An antibody Fv against an Asgard Ssb-like OB fold protein

The starting design is an antibody Fv set against the strands and loops of an Ssb-like OB fold protein, a single-stranded DNA binding protein from the Asgard group.

Target sequence: MPTNICDIQPNTNVDIKARVLMMQPPRTVRSKQGSPLQVAEAILGDSTGRIPLTLWQKQIYLVKVGNVVEITSAYASSFQGITRITLGRTGRLKVIEDPEFPTLHDLLQEIREEDDD

Starting design: VH: DVQLQESGPSLVKPSQTLSLTCSVTGDSVSSGEWSWIRKFPGNRLEYMGYVNHGGDTYYNPSLKSRISITRDTSKNQYYLDLNSVTTEDTATYYCANLVKGYWGQGTLVTVSA VL: DIVLTQSPATLSVTPGNSVSLSCRASQSVYLYLHWYQQKSHESPRLLIKYVDFRLSGIPSRFRGRGRGTRFRLSINSVETEDFGMYFCQQGGGSPTTFGGGTKLEIK

Predicted complex (target, then binder):
Amino acid sequence: MPTNICDIQPNTNVDIKARVLMMQPPRTVRSKQGSPLQVAEAILGDSTGRIPLTLWQKQIYLVKVGNVVEITSAYASSFQGITRITLGRTGRLKVIEDPEFPTLHDLLQEIREEDDD
Amino acid sequence: DVQLQESGPSLVKPSQTLSLTCSVTGDSVSSGEWSWIRKFPGNRLEYMGYVNHGGDTYYNPSLKSRISITRDTSKNQYYLDLNSVTTEDTATYYCANLVKGYWGQGTLVTVSA
Amino acid sequence: DIVLTQSPATLSVTPGNSVSLSCRASQSVYLYLHWYQQKSHESPRLLIKYVDFRLSGIPSRFRGRGRGTRFRLSINSVETEDFGMYFCQQGGGSPTTFGGGTKLEIK
């Protein structure tokens, strides 16, 4: 049974189903050995909340904005009040078709241009 | 119900160490992320840092050389030590779990000679 | 540090009218923008996370919106219990930072 995003507890492994709402451009960081690594964050959402997913290397290219994903055994952690998940060693991510899952529009009740009055 | 309560002195002299305790009931400091935030006169909020489930800490770089955040899981408490205070450290200090949205009531600490 | 600039500093409103509070970030914080209310003699109360997601128990008259570096909190039909301070907080950069606040007061 997938966990609702609002119920994700830091320091646990979770299974979730969510829509990819936004992707940051990949950026390069250095490993502890100095090797370059690519990292990007996706913002995932369901009807209960939003959570960043950190994607490393080839994982970045597994998803696109608008995809519905099933993720199993992702690890949740927090930093300065933001809970994030990563796939780590055990996590798996699968893009699925789910026509009944809330749409981008349903989940992004946000940006609207103000009328200039 | 989760409650966070700050305790400690309300007056500290310059150059001394400000020490505060956050007592937590209804949740465990051995899990999650536990923060200190302060509000200066004039309503400016500053994030100070956290201690987490593994005992790891993060400190705002503006305070890094002066701040220490520790915990005692057997007492279900965590602590703030801020060294070498000046009058500019006068503020209301809050303990908080920002992930869950829990905040203490805050305690005013005045730094004055 | 990412600077959050809130405007106006003070907003006077008659109960029943609607208001919109602004928060601007010095650089993009994506969806990592949160809103708090702090009433006199109370601790801050988290209203909205991630731009527009109201927490459980928050009245629907509170609505958040925004993109990039520009964010707003709307309160439709302000009630007397809504008066107080409002802060935005960003979690896109480290350290997390707060805006200077907007005081919502009775006109």

All structures and outcomes here are computed rather than measured, so real binding may differ. Numbering is sequential along each chain. Binder residues carry HC (heavy chain) or LC (light chain), and unprefixed residues belong to the target.

The heavy chain gathers around the target's turn from S78 to G81. HC E33 hydrogen bonds to it, while HC Y47, HC Y50 and HC Y58 surround Q80 with help from CDR-L3. Further along, CDR-L1 covers M22, I43 and P52, LC Y32 hydrogen bonds to E41, and LC D52 forms a salt bridge with R50.

1. This variant changes HC Y to D at position 58 and LC T to S at position 96. Both original residues contact and hydrogen bond to Q80, and the tyrosine also lies against F79. The pair is predicted to bind worse than the starting design. The aspartate still bonds to Q80, but the ring's packing is gone and the serine only grazes Q80. Either loss could be responsible.

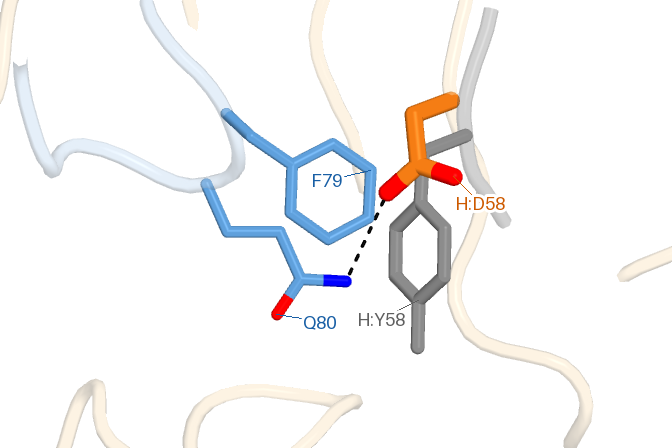
HC Y to D at position 58 beside target F79 and Q80, with the old side chain gray, the new one orange and target residues blue. Here and below, any dashes link polar atoms that lie close in one sampled model; only those that persist from model to model count as bonds in the text.

2. HC E to N at position 33 comes with HC V to L at position 99. The glutamate hydrogen bonds to S78 and the backbone of F79, Q80 and G81, and the valine rests on G81. A far weaker binder is expected, and the complex cannot be placed reliably. Asparagine may be too short to hold the turn, or leucine may crowd it.

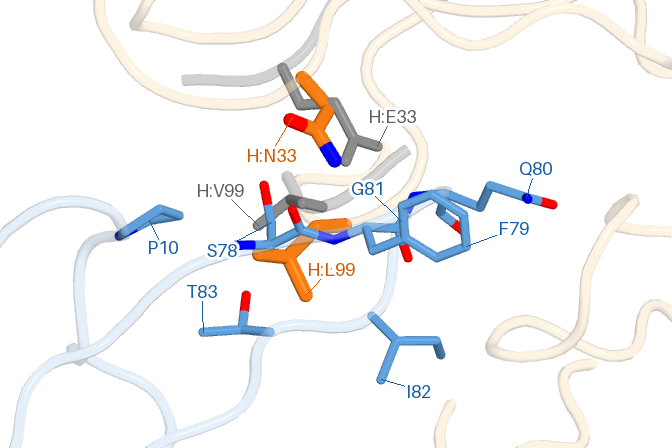
HC E to N at position 33 and V to L at position 99, overlaid on the earlier pose near target P10 and S78 through T83.

3. The mutations are HC E to V at position 33, facing that same turn, and LC F to L at position 53, where the ring covers T48 and G49. The variant is predicted to bind far worse, with no dependable pose. Valine's side chain cannot hydrogen bond, a plausible cause, though the lost ring may contribute.

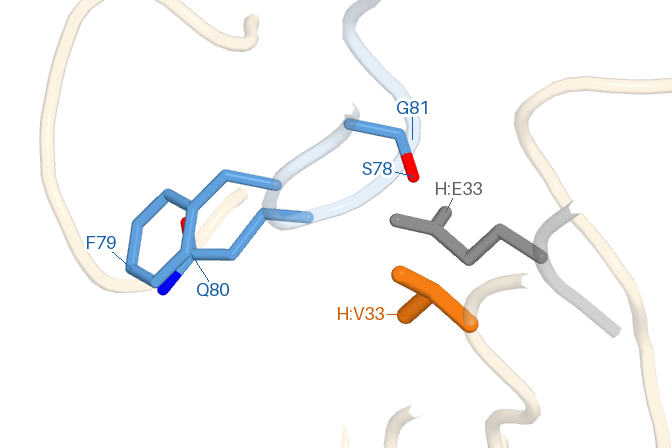
HC E to V at position 33, with target S78 through G81.

4. In CDR-L2, LC Y to R at position 50 joins LC V to G at position 51. The tyrosine leans on I82, while the valine has no consistent partner. This is expected to be a much weaker binder, and its placement is uncertain. Arginine may sit poorly near the target's R50, and glycine may loosen the loop.

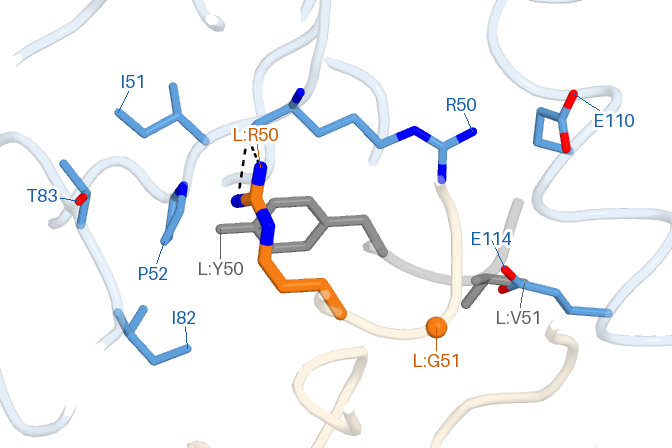
LC Y to R at position 50 and V to G at position 51, near target R50, P52 and I82.

5. Two histidines enter, through HC V to H at position 99 and LC Y to H at position 30. The valine touches G81, and the tyrosine lies over M22 and Q24. Binding is predicted to be far worse. Without a trustworthy pose, one can only suspect that polar histidine replaces one or both packing surfaces poorly.

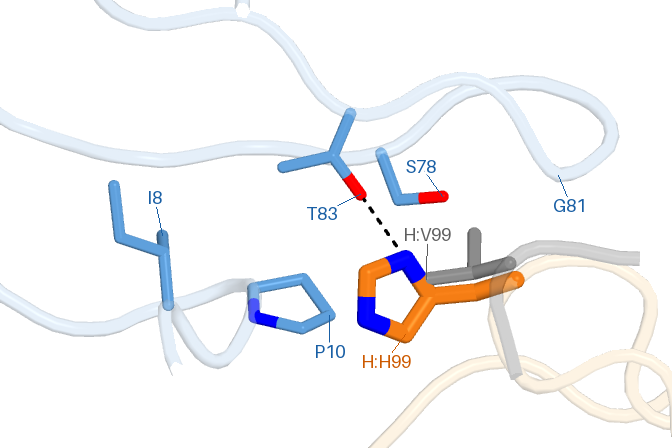
HC V to H at position 99, near target P10, S78 and G81.

6. Here LC Y to R at position 30 accompanies LC S to G at position 94. The tyrosine covers M22 and Q24, while the serine touches F79 and bonds to Q80. The expectation is a far weaker binder, with no settled arrangement. A charge may suit M22 less than a ring does, or glycine may make CDR-L3 too flexible.

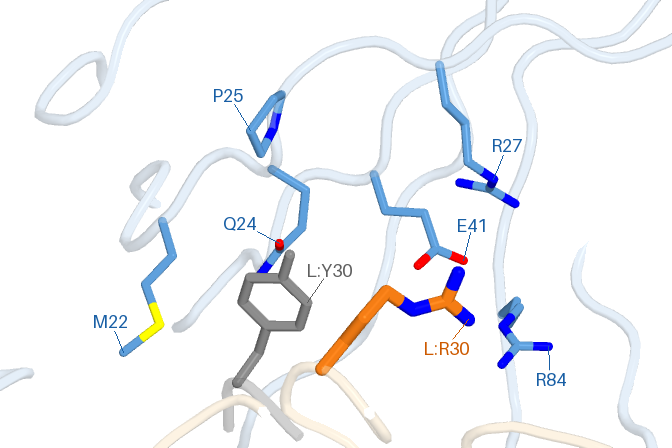
LC Y to R at position 30, near target M22, Q24 and R27.

7. HC Y to F at position 58 is paired with LC P to I at position 95. The tyrosine contacts F79 and Q80 and bonds to the latter, which the proline only brushes. This variant is predicted to bind better and becomes the current lead. Phenylalanine keeps the packing, so the hydroxyl appears dispensable. Isoleucine hardly reaches Q80, but LC S94 now bonds to it through backbone instead of side chain, and LC T96 adds a side-chain bond. CDR-L3 may have resettled, though neither mutation can be credited alone.

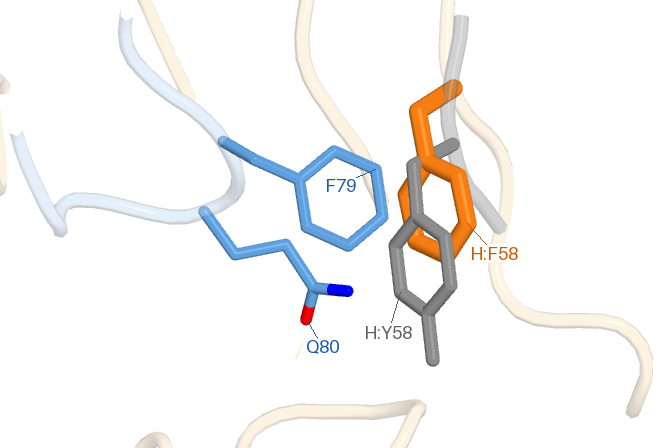
HC Y to F at position 58, with target F79 and Q80.

8. The current lead receives HC E to M at position 33 and LC Y to I at position 30. The glutamate holds the turn, and the tyrosine now bonds to the backbone of M23 and Q24. The result is predicted to bind far worse and gives no reliable pose. Neither hydrophobic replacement can reproduce those bonds, which probably matters at one or both sites.

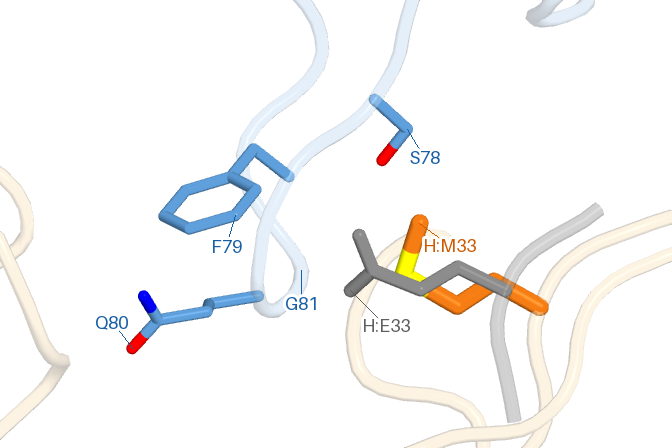
HC E to M at position 33, with target S78 through G81.

9. A single mutation, LC T to N at position 96, alters a residue that touches Q80 and bonds to it through both backbone and side chain. A stronger binder is expected, and the mutation is carried forward. Asparagine retains the packing and backbone bond, while its side chain now bonds to the backbone of Q80. Its longer reach probably helps secure the turn.

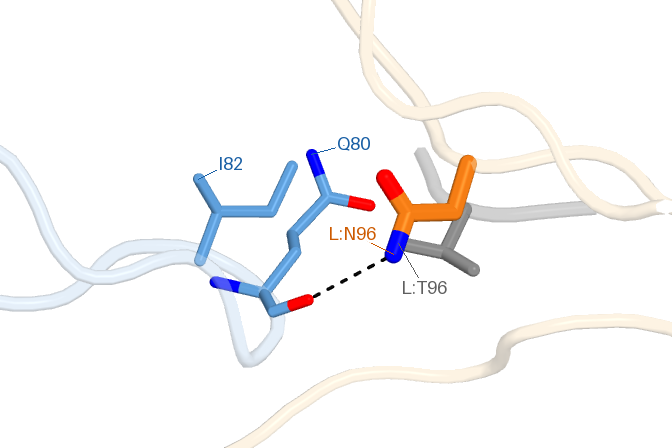
LC T to N at position 96, with target Q80 and I82.

10. HC Y to R at position 50 replaces a ring lying against F79 and Q80. This change alone is predicted to make the design bind far worse, leaving its position on the target unresolved. A flexible, charged chain is probably a poor substitute for a flat aromatic surface here.

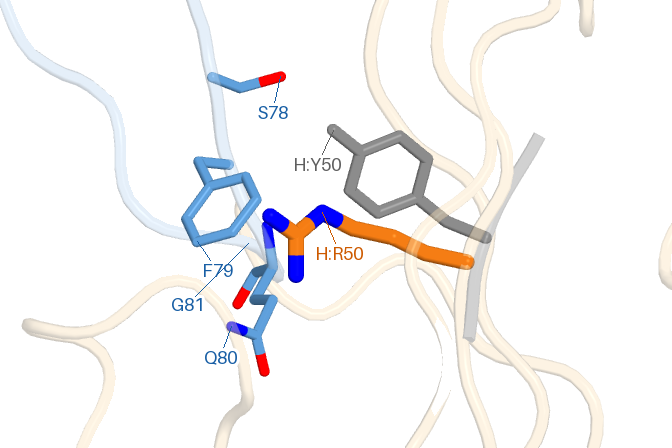
HC Y to R at position 50, overlaid on the earlier pose beside target S78 through G81.

11. HC G to N at position 32 adds a side chain where glycine just skims N11. Predicted binding is about the same, so the current lead stays. Asparagine only brushes P10 and N11, and LC R67 picks up contact with I111 elsewhere. The position seems too peripheral for this change to matter.

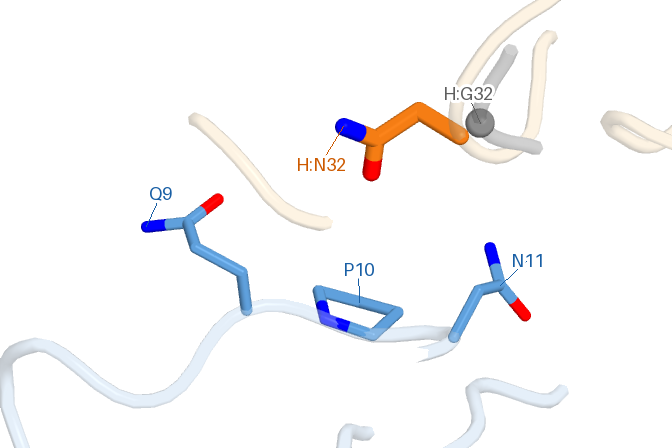
HC G to N at position 32, with target Q9, P10 and N11.

12. In CDR-H3, HC L to S at position 98 shrinks a residue in only faint contact with Q80 and G81. The variant is expected to be a weaker binder. Serine grazes G81, HC E33 loses its packing against F79, and LC H34 gains contact with I82. The leucine's direct contacts explain little, but it may support its neighbours.

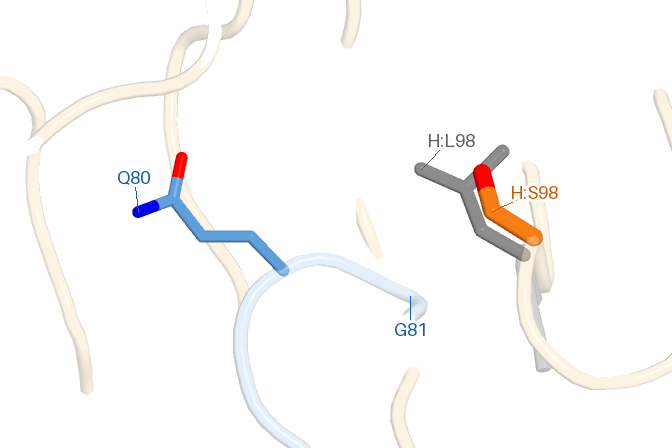
HC L to S at position 98, with target Q80 and G81.

13. LC G to V at position 91 puts a branched side chain where glycine scarcely reaches I82. It is predicted to bind better, and this variant becomes the current lead. Valine settles against I82, its backbone bonds to R84, and LC D52 gains a bond to the backbone of E110. Filling space beside a hydrophobic residue is the likely benefit.

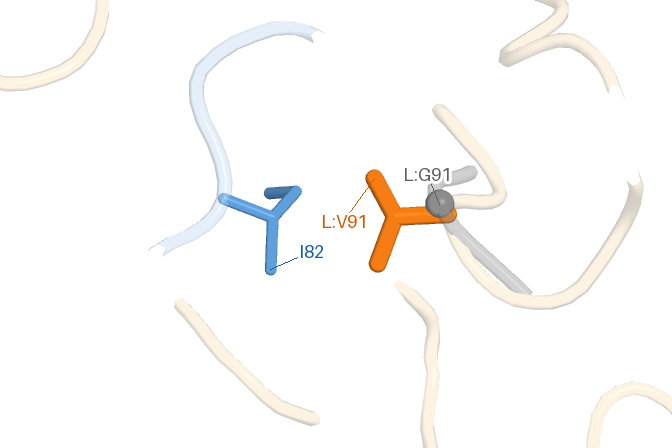
LC G to V at position 91, with target I82.

14. LC Y to V at position 50 is combined with LC N to Q at position 96. The tyrosine now rests on R50 and P52, and the asparagine bonds to Q80. A far weaker binder is expected, with no credible pose to inspect. Valine may fall short of the surface, or glutamine may be too long for the bonding geometry.

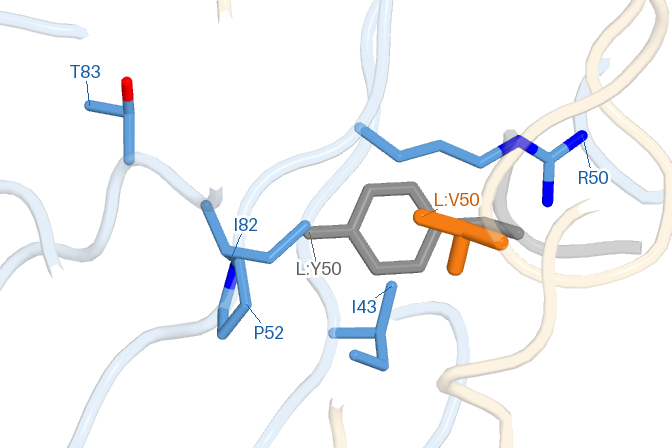
LC Y to V at position 50, near target R50, P52 and I82.

15. Two tyrosines change, HC Y to T at position 50 and LC Y to W at position 32. The first contacts F79 and Q80, and the second covers M22, I43 and P52 while bonding to E41. The variant is predicted to bind far worse. Threonine makes no lasting contact, and HC E33 loses its backbone partners at F79 and Q80. Tryptophan still touches I43 and P52 but gives up M22 and the E41 bond. The heavy-chain ring may brace the glutamate, although either mutation could contribute.

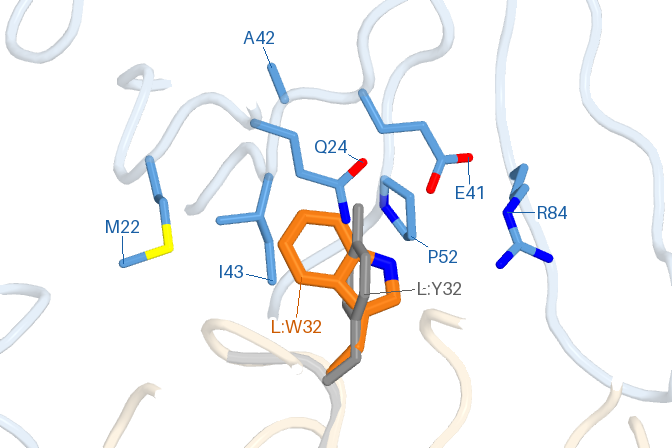
LC Y to W at position 32, near target M22, E41, I43 and P52.

16. LC N to D at position 96 exchanges the amide bonded to the backbone of Q80 for a carboxylate of similar size. This is expected to be a weaker binder than the current lead. Aspartate keeps the packing and its own backbone bond but loses the side-chain bond, probably because it cannot donate a hydrogen. New contacts from LC T69 to E114 and from LC R70 to E114 and D116 apparently do not compensate.

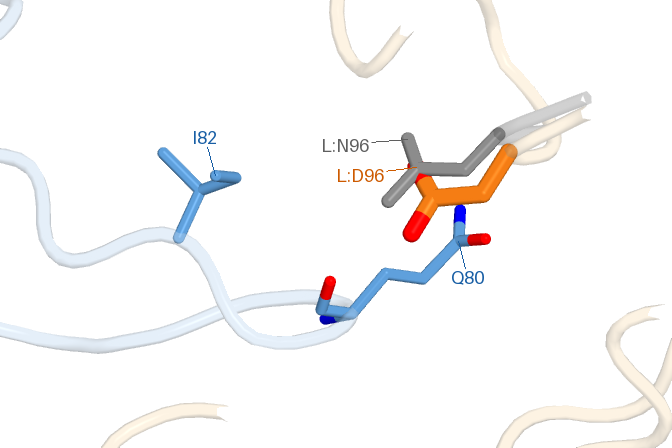
LC N to D at position 96, with target Q80 and I82.

The best design is variant 13, predicted to bind far better than the start. It carries HC Y to F at position 58, with LC G to V at position 91, P to I at position 95 and T to N at position 96.

Final design: VH: DVQLQESGPSLVKPSQTLSLTCSVTGDSVSSGEWSWIRKFPGNRLEYMGYVNHGGDTFYNPSLKSRISITRDTSKNQYYLDLNSVTTEDTATYYCANLVKGYWGQGTLVTVSA VL: DIVLTQSPATLSVTPGNSVSLSCRASQSVYLYLHWYQQKSHESPRLLIKYVDFRLSGIPSRFRGRGRGTRFRLSINSVETEDFGMYFCQQVGGSINTFGGGTKLEIK

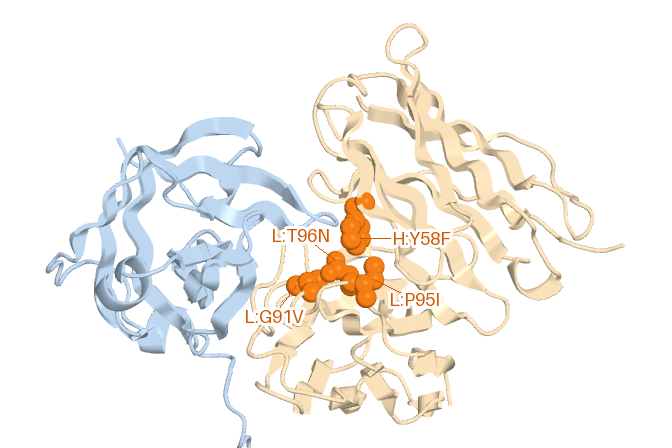
The final complex, with the target pale blue, the binder pale orange and side chains that differ from the start as orange spheres.

The predictions favor a binder that encloses the target's turn around Q80. That means glutamate at HC 33 to accept backbone hydrogen bonds, aromatic rings at HC 50 and HC 58, and leucine rather than serine at HC 98. From the other side, they favor asparagine over threonine or aspartate at LC 96, and valine at LC 91 against I82.

The modelled interface also rests on tyrosines at LC 30, LC 32 and LC 50 across the M22, I43 and P52 surface, and on LC D52 pairing with R50. Evidence for those tyrosines and for HC E33 comes only from paired mutations, and the salt bridge is untested. On these predictions, the changes to avoid are trading interface rings for charged or small side chains and removing the groups that hydrogen bond to the turn's backbone.